# Minibinder replacements against Arabidopsis SKP1-like protein 14

Target, SKP1-like protein 14 from Arabidopsis thaliana: MSSNKIVLSSSDGESFEVEEAVARKLKIVEHMIEDDCVVTEVPLQNVTGKILSIVVEYCKKHVVDEESDEFKTWDEEFMKKFDQPTVFQLLLAANYLNIKGLLDLSAQTVADRIKDKTPEEIREIFNIENDFTPEEEAAVRKENAWAFE

Starting minibinder, 66 residues: RRRRERALRRLRAAAEAGDEDRMRDILEEEAAKVDGPADFVALMVNQAMNDKEFDAVKVLLLYLLQ

Structure prediction before any mutation:
């Protein structure tokens, strides 16, 4: 009889003991179990303990695949707690761990926060250096002026 | 730039086919053709959001953050 508990280990050495049903929300873990791997501890090299704790909280809430106004409200309030760098890290973690619901939620959160921003503001949010030549930048500004009217 | 419009049309077509691997390949190919690939992709995010192409938005955001 397989264990009901799985330990998820973060990149900085924190451990999270969770029910198997919660761990299966991480598709990387689910695939290990489906391949008949003995899964008692899963080291996650790309996720810090801070981020993994947030991922686990999301997965515990969503272990039951139901939609309701209460779940939508919970998701919205859950994401409001996090600053932009944390939401970026959640987006990356959800992609790495293949957690579609969290990936969708994180991407929607970023999209909502940047939808009315200018190109210059978006560069600042993503910490992007301007790599265009002056001629290219002038052309880009002209092409995108309509998007911010 | 017309390059962004072409790239988004290709991404939309791959998204309609459900082919996320092809979407990443398209983005890598198009980004390699420009000076300033991060700015190119950031501007595509705004256009994809305005077009409500959320599959494209996800691929574009992942590119920017890695």
């Amino acid at each position: 009889m397989s264990s009901n508990k799985i330990v998820l280990s973060s990149s900085d050495g924190e451990s999270f003991e969770v029910e198997e049903a919660v761990a299966r929300k991480l598709k990387i873990v689910e695939h290990m179990i489906e391949d008949d791997c003995v899964v008692t501890e899963v080291p996650l090299q790309n996720v810090t303990g801070k981020i993994l704790s947030i991922v686990v909280e999301y997965c515990k809430k969503h272990v039951v695949d139901e939609e309701s106004d209460e779940f939508k409200t919970w998701d919205e309030e859950f994401m409001k707690k996090f600053d932009q760098p944390t939401v970026f890290q959640l987006l990356l973690a959800a992609n790495y761990l293949n957690i579609k619901g969290l990936l969708d939620l994180s991407a929607q959160t970023v999209a909502d926060r940047i939808k009315d921003k200018t190109p210059e503001e978006i560069r600042e949010i993503f910490n992007i250096e301007n790599d265009f030549t002056p001629e290219e930048e002038a052309a880009v500004r002209k092409e995108n002026a309509w998007a911010f009217e | 730039r017309r390059r962004r419009e072409r790239a988004l049309r290709r991404l939309r077509a791959a998204a309609e086919a459900g082919d996320e691997d092809r979407m990443r390949d398209i983005l890598e190919e198009e980004a390699a053709k420009v000076d300033g690939p991060a700015d190119f992709v950031a501007l595509m995010v705004n256009q994809a959001m305005n077009d409500k192409e959320f599959d494209a938005v996800k691929v574009l955001l992942l590119y920017l953050l890695q």

The site on the target is mostly helical. A hydrophobic surface runs from Phe88, Leu91 and Leu92 through Ala107, Val110, Ala111 and Ile114 to Ile122, Phe126 and Ile128, with charged residues such as Asp104, Lys115 and Arg123 alongside. The binder meets it mainly with helices 3 and 4.

Every structure and outcome here is computed, and none rests on a binding measurement. Each round is compared with the current lead, which is initially the starting design.

## Round 1: F54Y

F54Y is predicted to be tolerated, and the lead stays as it is. In binder helix 4, Phe54 rests against target Gln108, which tyrosine only grazes. The pose shifts and binder Met49 loses contact with target Ile114 and Lys115, with no net effect.

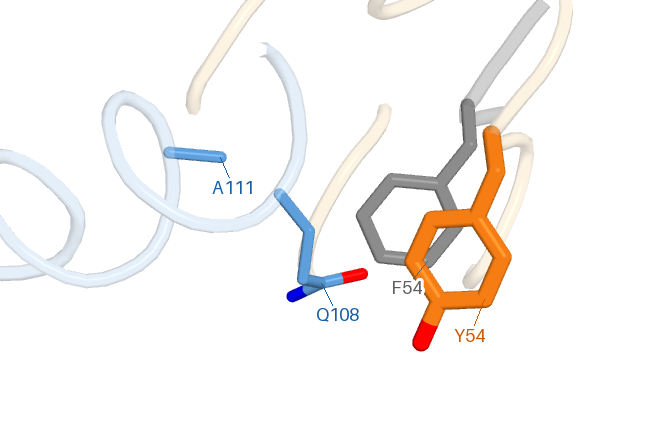
F54Y beside target Gln108 and Ala111, with the old side chain gray, the new one orange and target residues blue. Dashes in these pictures mark polar contacts in a single prediction; only those that persist from model to model count as bonds in the text.

## Round 2: R4L and K58V

Predicted binding is far weaker with R4L and K58V, and both are dropped. Arg4, in binder helix 1, hardly reaches the target. Lys58, in helix 4, lies along target Leu103 and Ala107 and forms a salt bridge with Asp104, despite the nearby positive charge of Lys100. Valine has neither that reach nor that charge, which may explain the loss. However, the variant cannot be placed reliably, and neither replacement is tested alone.

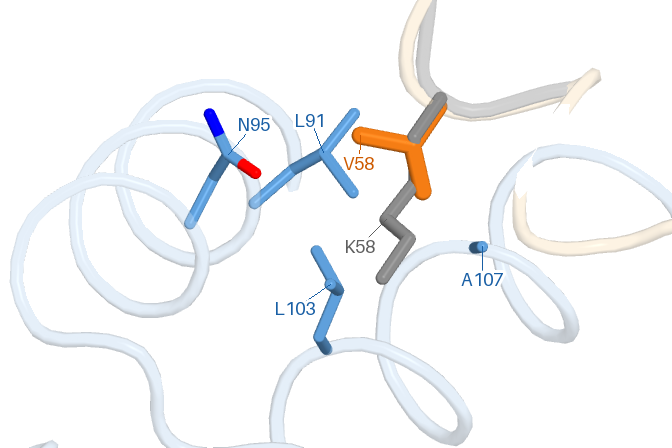
K58V near target Leu91, Asn95, Leu103 and Ala107, with the old binder laid onto the new pose.

## Round 3: D39Y and N46L

Together, D39Y and N46L leave predicted binding about the same and are not kept. Both sit in binder helix 3. Asp39 forms a salt bridge with target Arg123, whereas tyrosine hydrogen-bonds to it and lays its ring against Arg123, Ile128 and Phe132. Binder position 46 trades target Phe148 for Pro119 and Ile122. The added nonpolar contact may offset the lost charge pair.

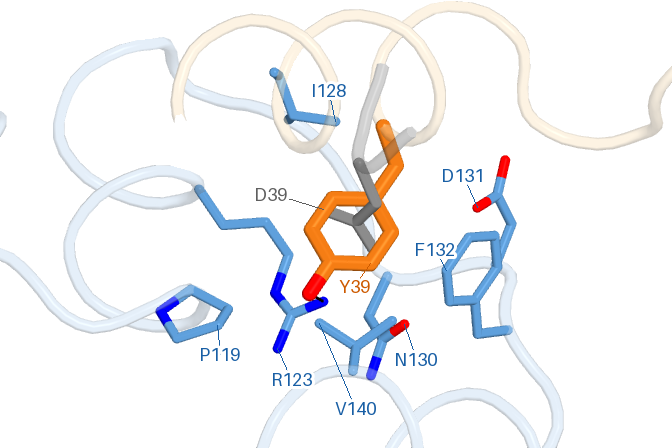
D39Y among target residues including Arg123, Ile128, Asp131 and Phe132.

## Round 4: R2K

R2K is predicted to be tolerated, without displacing the current lead. The replacement preserves a positive charge in binder helix 1, and neither side chain makes lasting contact with the target. The pose shifts, but to no advantage.

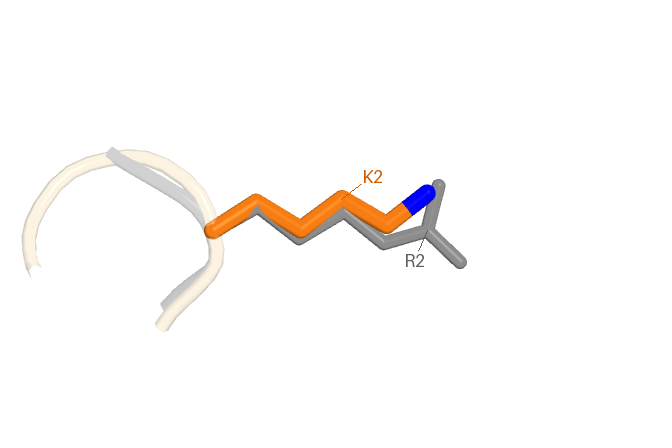
R2K with the old binder laid onto the new pose and no target residue close enough to draw.

## Round 5: F40L

With F40L, predicted binding is weaker, so Phe40 stays. This residue of binder helix 3 has no consistent target contact, yet the leucine variant lacks a dependable pose. Contacts do not explain the result, though the larger ring may support the binder's own fold.

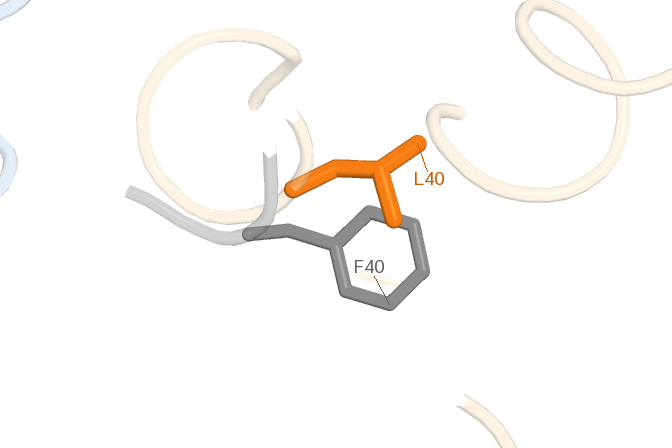
F40L with the old binder superimposed on the new pose and no target residue in drawing range.

## Round 6: M49A

M49A makes predicted binding far stronger, and the variant becomes the current lead. Met49, in binder helix 3, touches target Ala111, Ile114 and Lys115, and alanine still reaches the first two. As the pose shifts, binder Ala42 and Val45 meet target Phe126 and binder Asn46 meets target Ile122, while binder Leu65 gives up target Leu91 and Phe126. Methionine is probably too bulky here, and removing it seems to let helix 3 settle onto the hydrophobic surface.

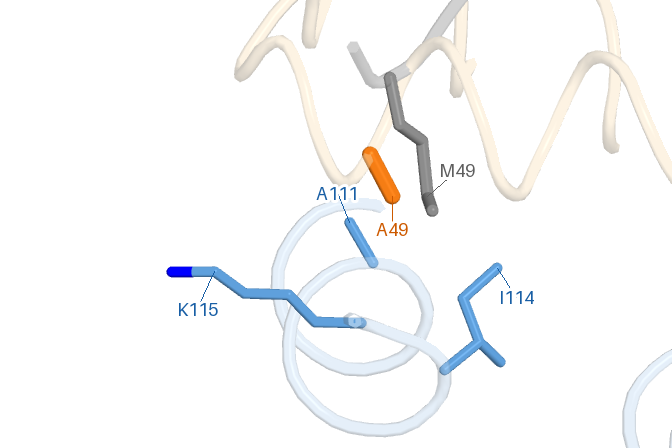
M49A against target Ala111, Ile114 and Lys115.

## Round 7: V57Q

V57Q is predicted to be severely damaging and is discarded. Val57, in binder helix 4, sits against target Ala111. Glutamine keeps that contact and adds a hydrogen bond to the backbone of target Ala107, but binder Val45 and Ala49 both lose target Ile114. A longer, polar side chain probably suits this close nonpolar spot too poorly for the bond to compensate.

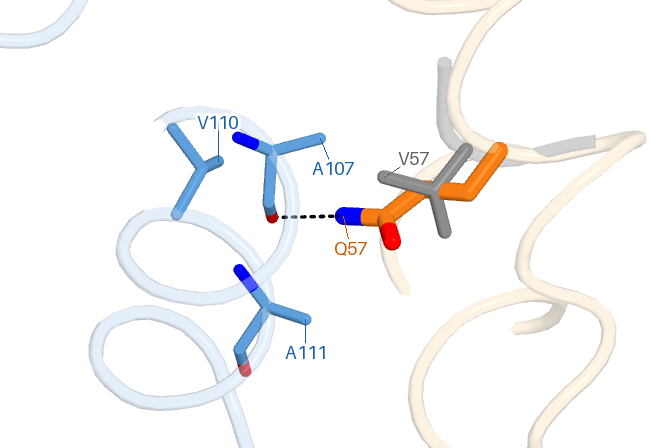
V57Q next to target Ala107, Val110 and Ala111.

## Round 8: L43W

Predicted binding is weaker after L43W, and the lead keeps leucine. From binder helix 3, Leu43 contacts target Pro119 and Ile122, whereas tryptophan finds no stable partner. Binder Ala42 and Val45 also lose target Phe126, and binder Asn46 loses target Ile122. The large ring appears to disturb the seating of the helix.

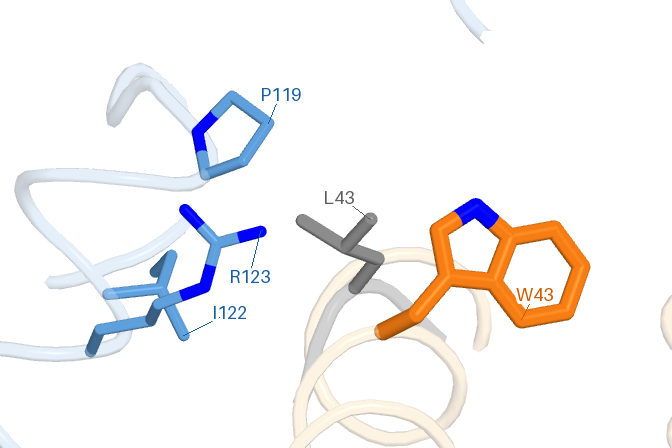
L43W near target Pro119, Ile122 and Arg123.

## Round 9: D39E and N50R

The pair D39E and N50R is predicted to be advantageous, and both helix 3 replacements enter the current lead. Binder Glu39 retains the salt bridge with target Arg123, and its longer side chain also lies against that residue. Binder Arg50 keeps asparagine's contact with target Lys115 but loses its hydrogen bond to the Asp116 backbone. A closer fit to Arg123 is a plausible contributor, although the two effects cannot be separated.

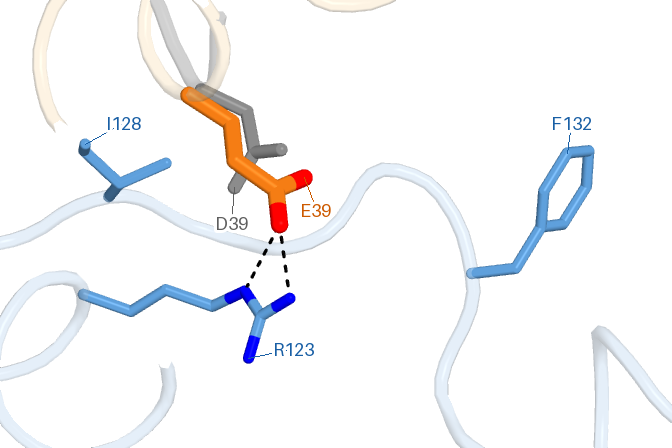
D39E with target Arg123, Ile128 and Phe132.

## Round 10: N46H

N46H brings no appreciable change in predicted binding and is set aside. In binder helix 3, Asn46 touches target Ile122 and hydrogen-bonds to the Lys117 backbone. Histidine does both and adds bonds to the backbone of target Ile114 and Lys115. Meanwhile, binder Val45 loses target Ile114 and binder Ala49 loses target Lys115, which may cancel the benefit.

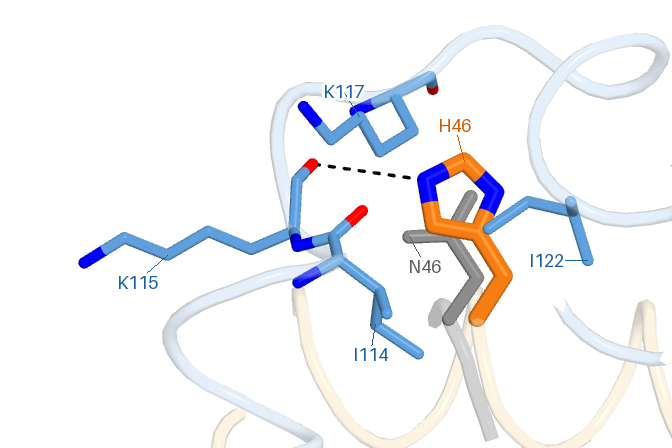
N46H beside target Ile114, Lys115, Lys117 and Ile122.

## Round 11: G36N and F54Y

Predicted binding is slightly stronger with G36N and F54Y, and both are carried forward. Gly36, in a binder loop, has no regular partner, while asparagine brushes target Ile128 and Glu129. Binder Tyr54 rests on target Gln108 and Ala111 just as phenylalanine does. F54Y alone is neutral in round 1, which hints at a role for Asn36, but that comparison uses a different lead and leaves the credit uncertain.

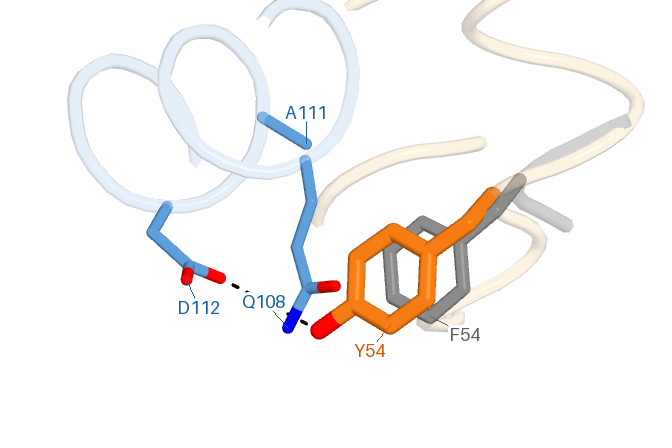
F54Y alongside target Gln108, Ala111 and Asp112.

## Round 12: A42I

A42I is predicted to be damaging, so alanine remains. Ala42, in binder helix 3, lies against target Phe126. Isoleucine instead contacts target Ile122, Arg123 and Ile128, while binder Leu43 loses Ile122 and binder Asn46 loses a hydrogen bond to the target Ile114 backbone. The branched side chain seems to gain its contacts at its neighbours' expense.

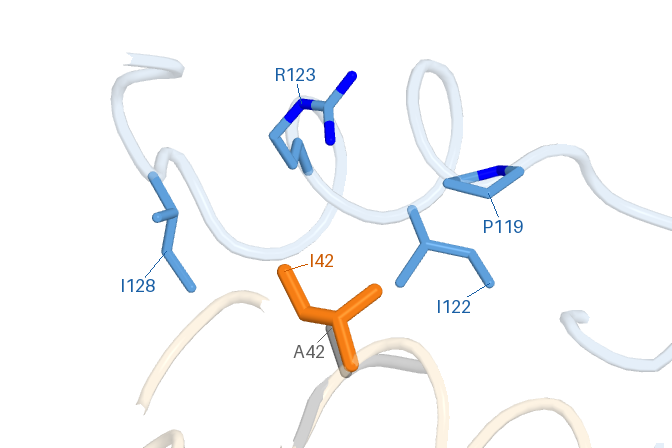
A42I near target Pro119, Ile122, Arg123 and Ile128, with the old binder laid onto the new pose.

## Round 13: A49Y

A49Y gives weaker predicted binding and is not retained. Tyrosine keeps alanine's contacts with target Ala111 and Lys115 and adds a hydrogen bond to Asp112. However, binder Leu43 and Asn46 come away from target Ile122, and binder Arg50 from target Lys115. As with methionine, bulk at this position probably keeps the rest of helix 3 from fitting closely.

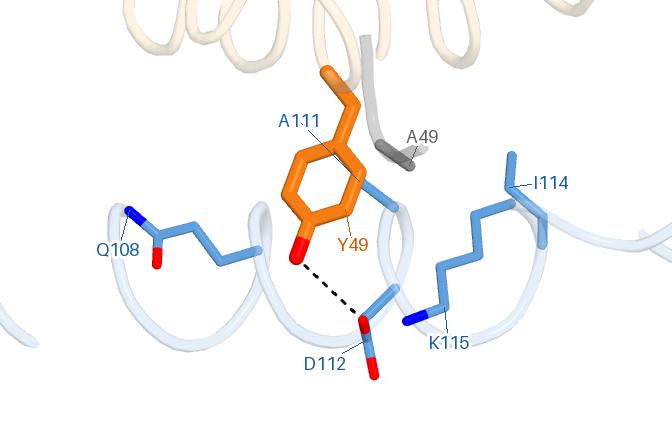
A49Y among target Gln108, Ala111, Asp112, Ile114 and Lys115.

## Round 14: L27V

L27V is predicted to be slightly advantageous and joins the current lead. Position 27 lies in binder helix 2, where neither residue steadily engages the target. Binder Asn46 switches its hydrogen bond from the backbone of target Ile114 to that of Lys117, which binder Arg50 now bonds to as well. A small adjustment inside the binder may be responsible, since no direct contact explains the gain.

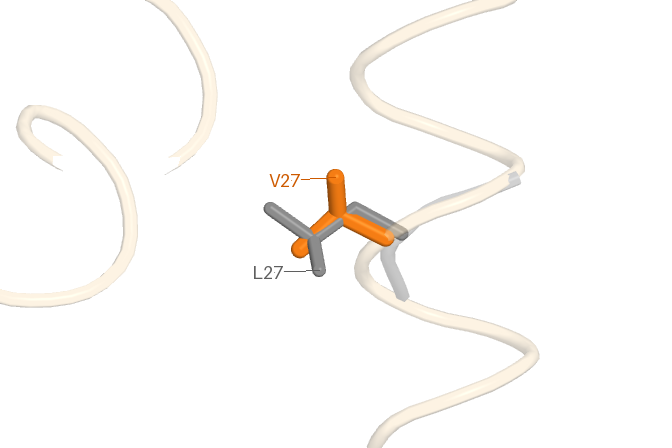
L27V with the old binder overlaid on the new pose and no target residue near enough to show.

## Round 15: V45T

Predicted binding is essentially unchanged by V45T, and valine stays. Val45, in binder helix 3, leans on target Ile114, while the similarly shaped but more polar threonine only skims it. This position apparently accepts some polarity at the same size.

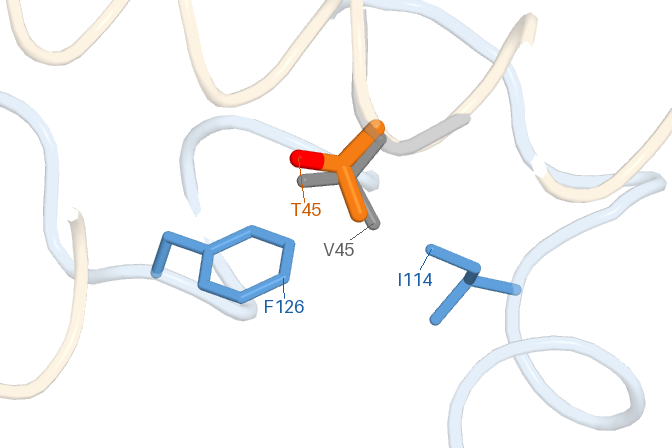
V45T with target Ile114 and Phe126.

## Round 16: A38M and R50Y

A38M and R50Y are predicted to be tolerated together, and the lead is unchanged. At position 38 of binder helix 3, alanine and methionine both make only glancing contact with target Ile128. Binder Arg50 lies against target Lys115 and hydrogen-bonds to the backbone of Lys115 and Lys117, whereas tyrosine scarcely reaches Lys115 and Asp116. Those bonds seem dispensable, unless changes elsewhere make up for them.

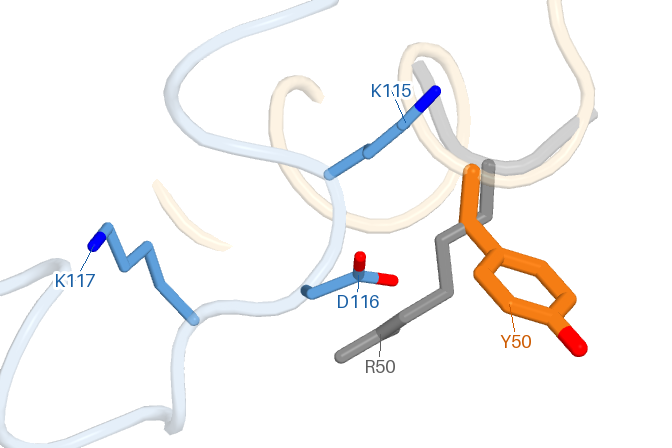
R50Y near target Lys115, Asp116 and Lys117.

## Round 17: R2Y and A42Y

Combining R2Y and A42Y makes predicted binding weaker, and neither is kept. Binder Tyr2 just brushes target Trp146, where arginine has no steady partner. Binder Tyr42 keeps alanine's contact with target Phe126, spreads over Pro119, Ile122, Arg123 and Ile128, and hydrogen-bonds to Arg123. Binder Leu43 again loses target Ile122, and binder Asn46 loses its backbone bond. The resemblance to A42I suggests crowding at position 42, though R2Y may contribute.

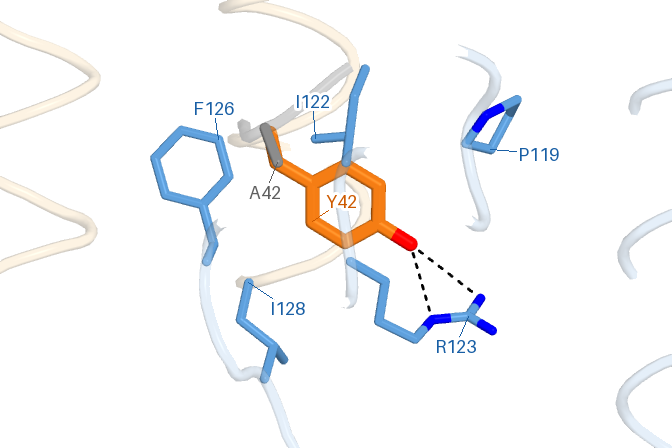
A42Y among target Pro119, Ile122, Arg123, Phe126 and Ile128.

## Round 18: N46H

On the current lead, N46H is again predicted to be tolerated and is not adopted. Histidine extends asparagine's backbone bonding from target Lys117 to Ile114 and Lys115. Binder Leu43, Val45 and Ala49 lose target Ile122, Ile114 and Lys115, respectively. As in round 10, hydrogen bonds appear to be traded for packing.

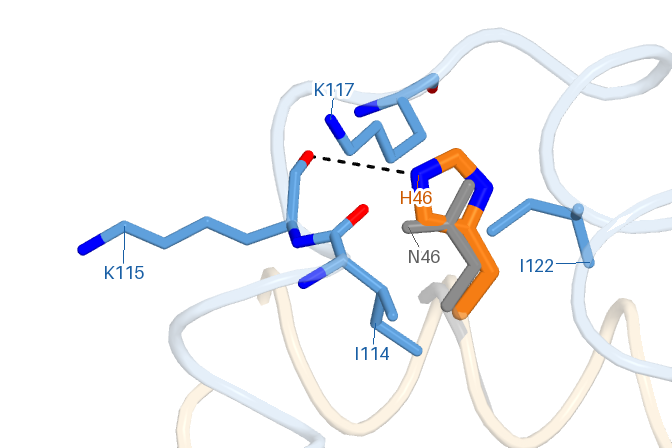
N46H with target Ile114, Lys115, Lys117 and Ile122.

## Round 19: E39Y

E39Y leaves predicted binding about level, so glutamate stays. Binder Glu39 forms a salt bridge with target Arg123 and touches Ile128. Tyrosine hydrogen-bonds to Arg123 and contacts it along with target Ile128, Phe132 and Val140. In line with round 3, a polar aromatic side chain seems able to stand in for the charge pair.

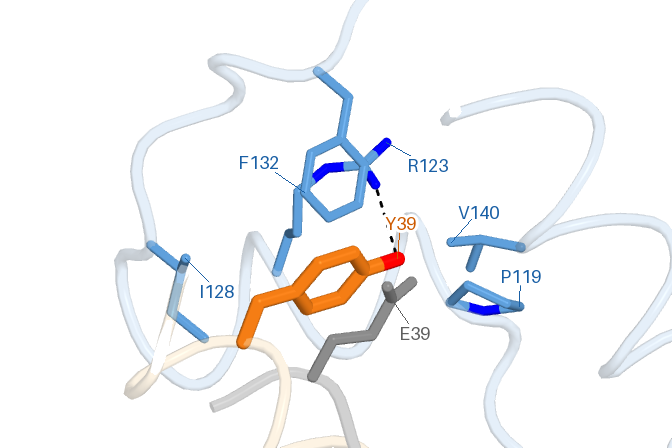
E39Y beside target Pro119, Arg123, Ile128, Phe132 and Val140.

## The design with L27V, G36N, D39E, M49A, N50R and F54Y

The best design overall is the lead from round 14: RRRRERALRRLRAAAEAGDEDRMRDIVEEEAAKVDNPAEFVALMVNQAARDKEYDAVKVLLLYLLQ

Its predicted binding is far stronger than that of the starting design, and its interface is modelled with confidence. The largest step comes from M49A.

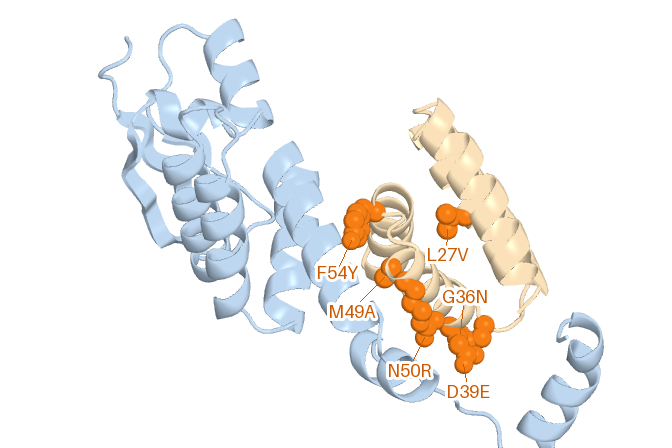
The whole final complex, with the target pale blue, the binder pale orange and side chains that differ from the start as orange spheres.

## What this target wants from a binder

The predictions favor two helices lying close against the target's hydrophobic surface. On binder helix 3, that means alanine at position 49, opposite target Ala111 and Lys115, and at position 42, opposite target Phe126. Leucine at 43 suits target Pro119 and Ile122, and valine or threonine serves at 45, beside target Ile114.

The polar positions allow more choice. Glutamate or tyrosine at binder position 39 engages target Arg123, and asparagine or histidine at 46 bonds to the target backbone around Lys117. Binder Arg50 reaches the same stretch but appears replaceable.

On binder helix 4, the predictions favor compact, nonpolar Val57 against target Ala107 and Ala111, and probably Lys58 for its salt bridge with target Asp104. Either phenylalanine or tyrosine fits at 54. Binder Leu61, Leu62, Leu64 and Leu65 cover the target patch around Phe88, Leu91, Leu92 and Phe126, although no replacement tests them.

The predictions argue against bulk at binder positions 42, 43 and 49, a long polar residue at 57, and leucine in place of Phe40. An extra hydrogen bond or contact tends to bring no predicted gain when neighbouring residues lose their fit.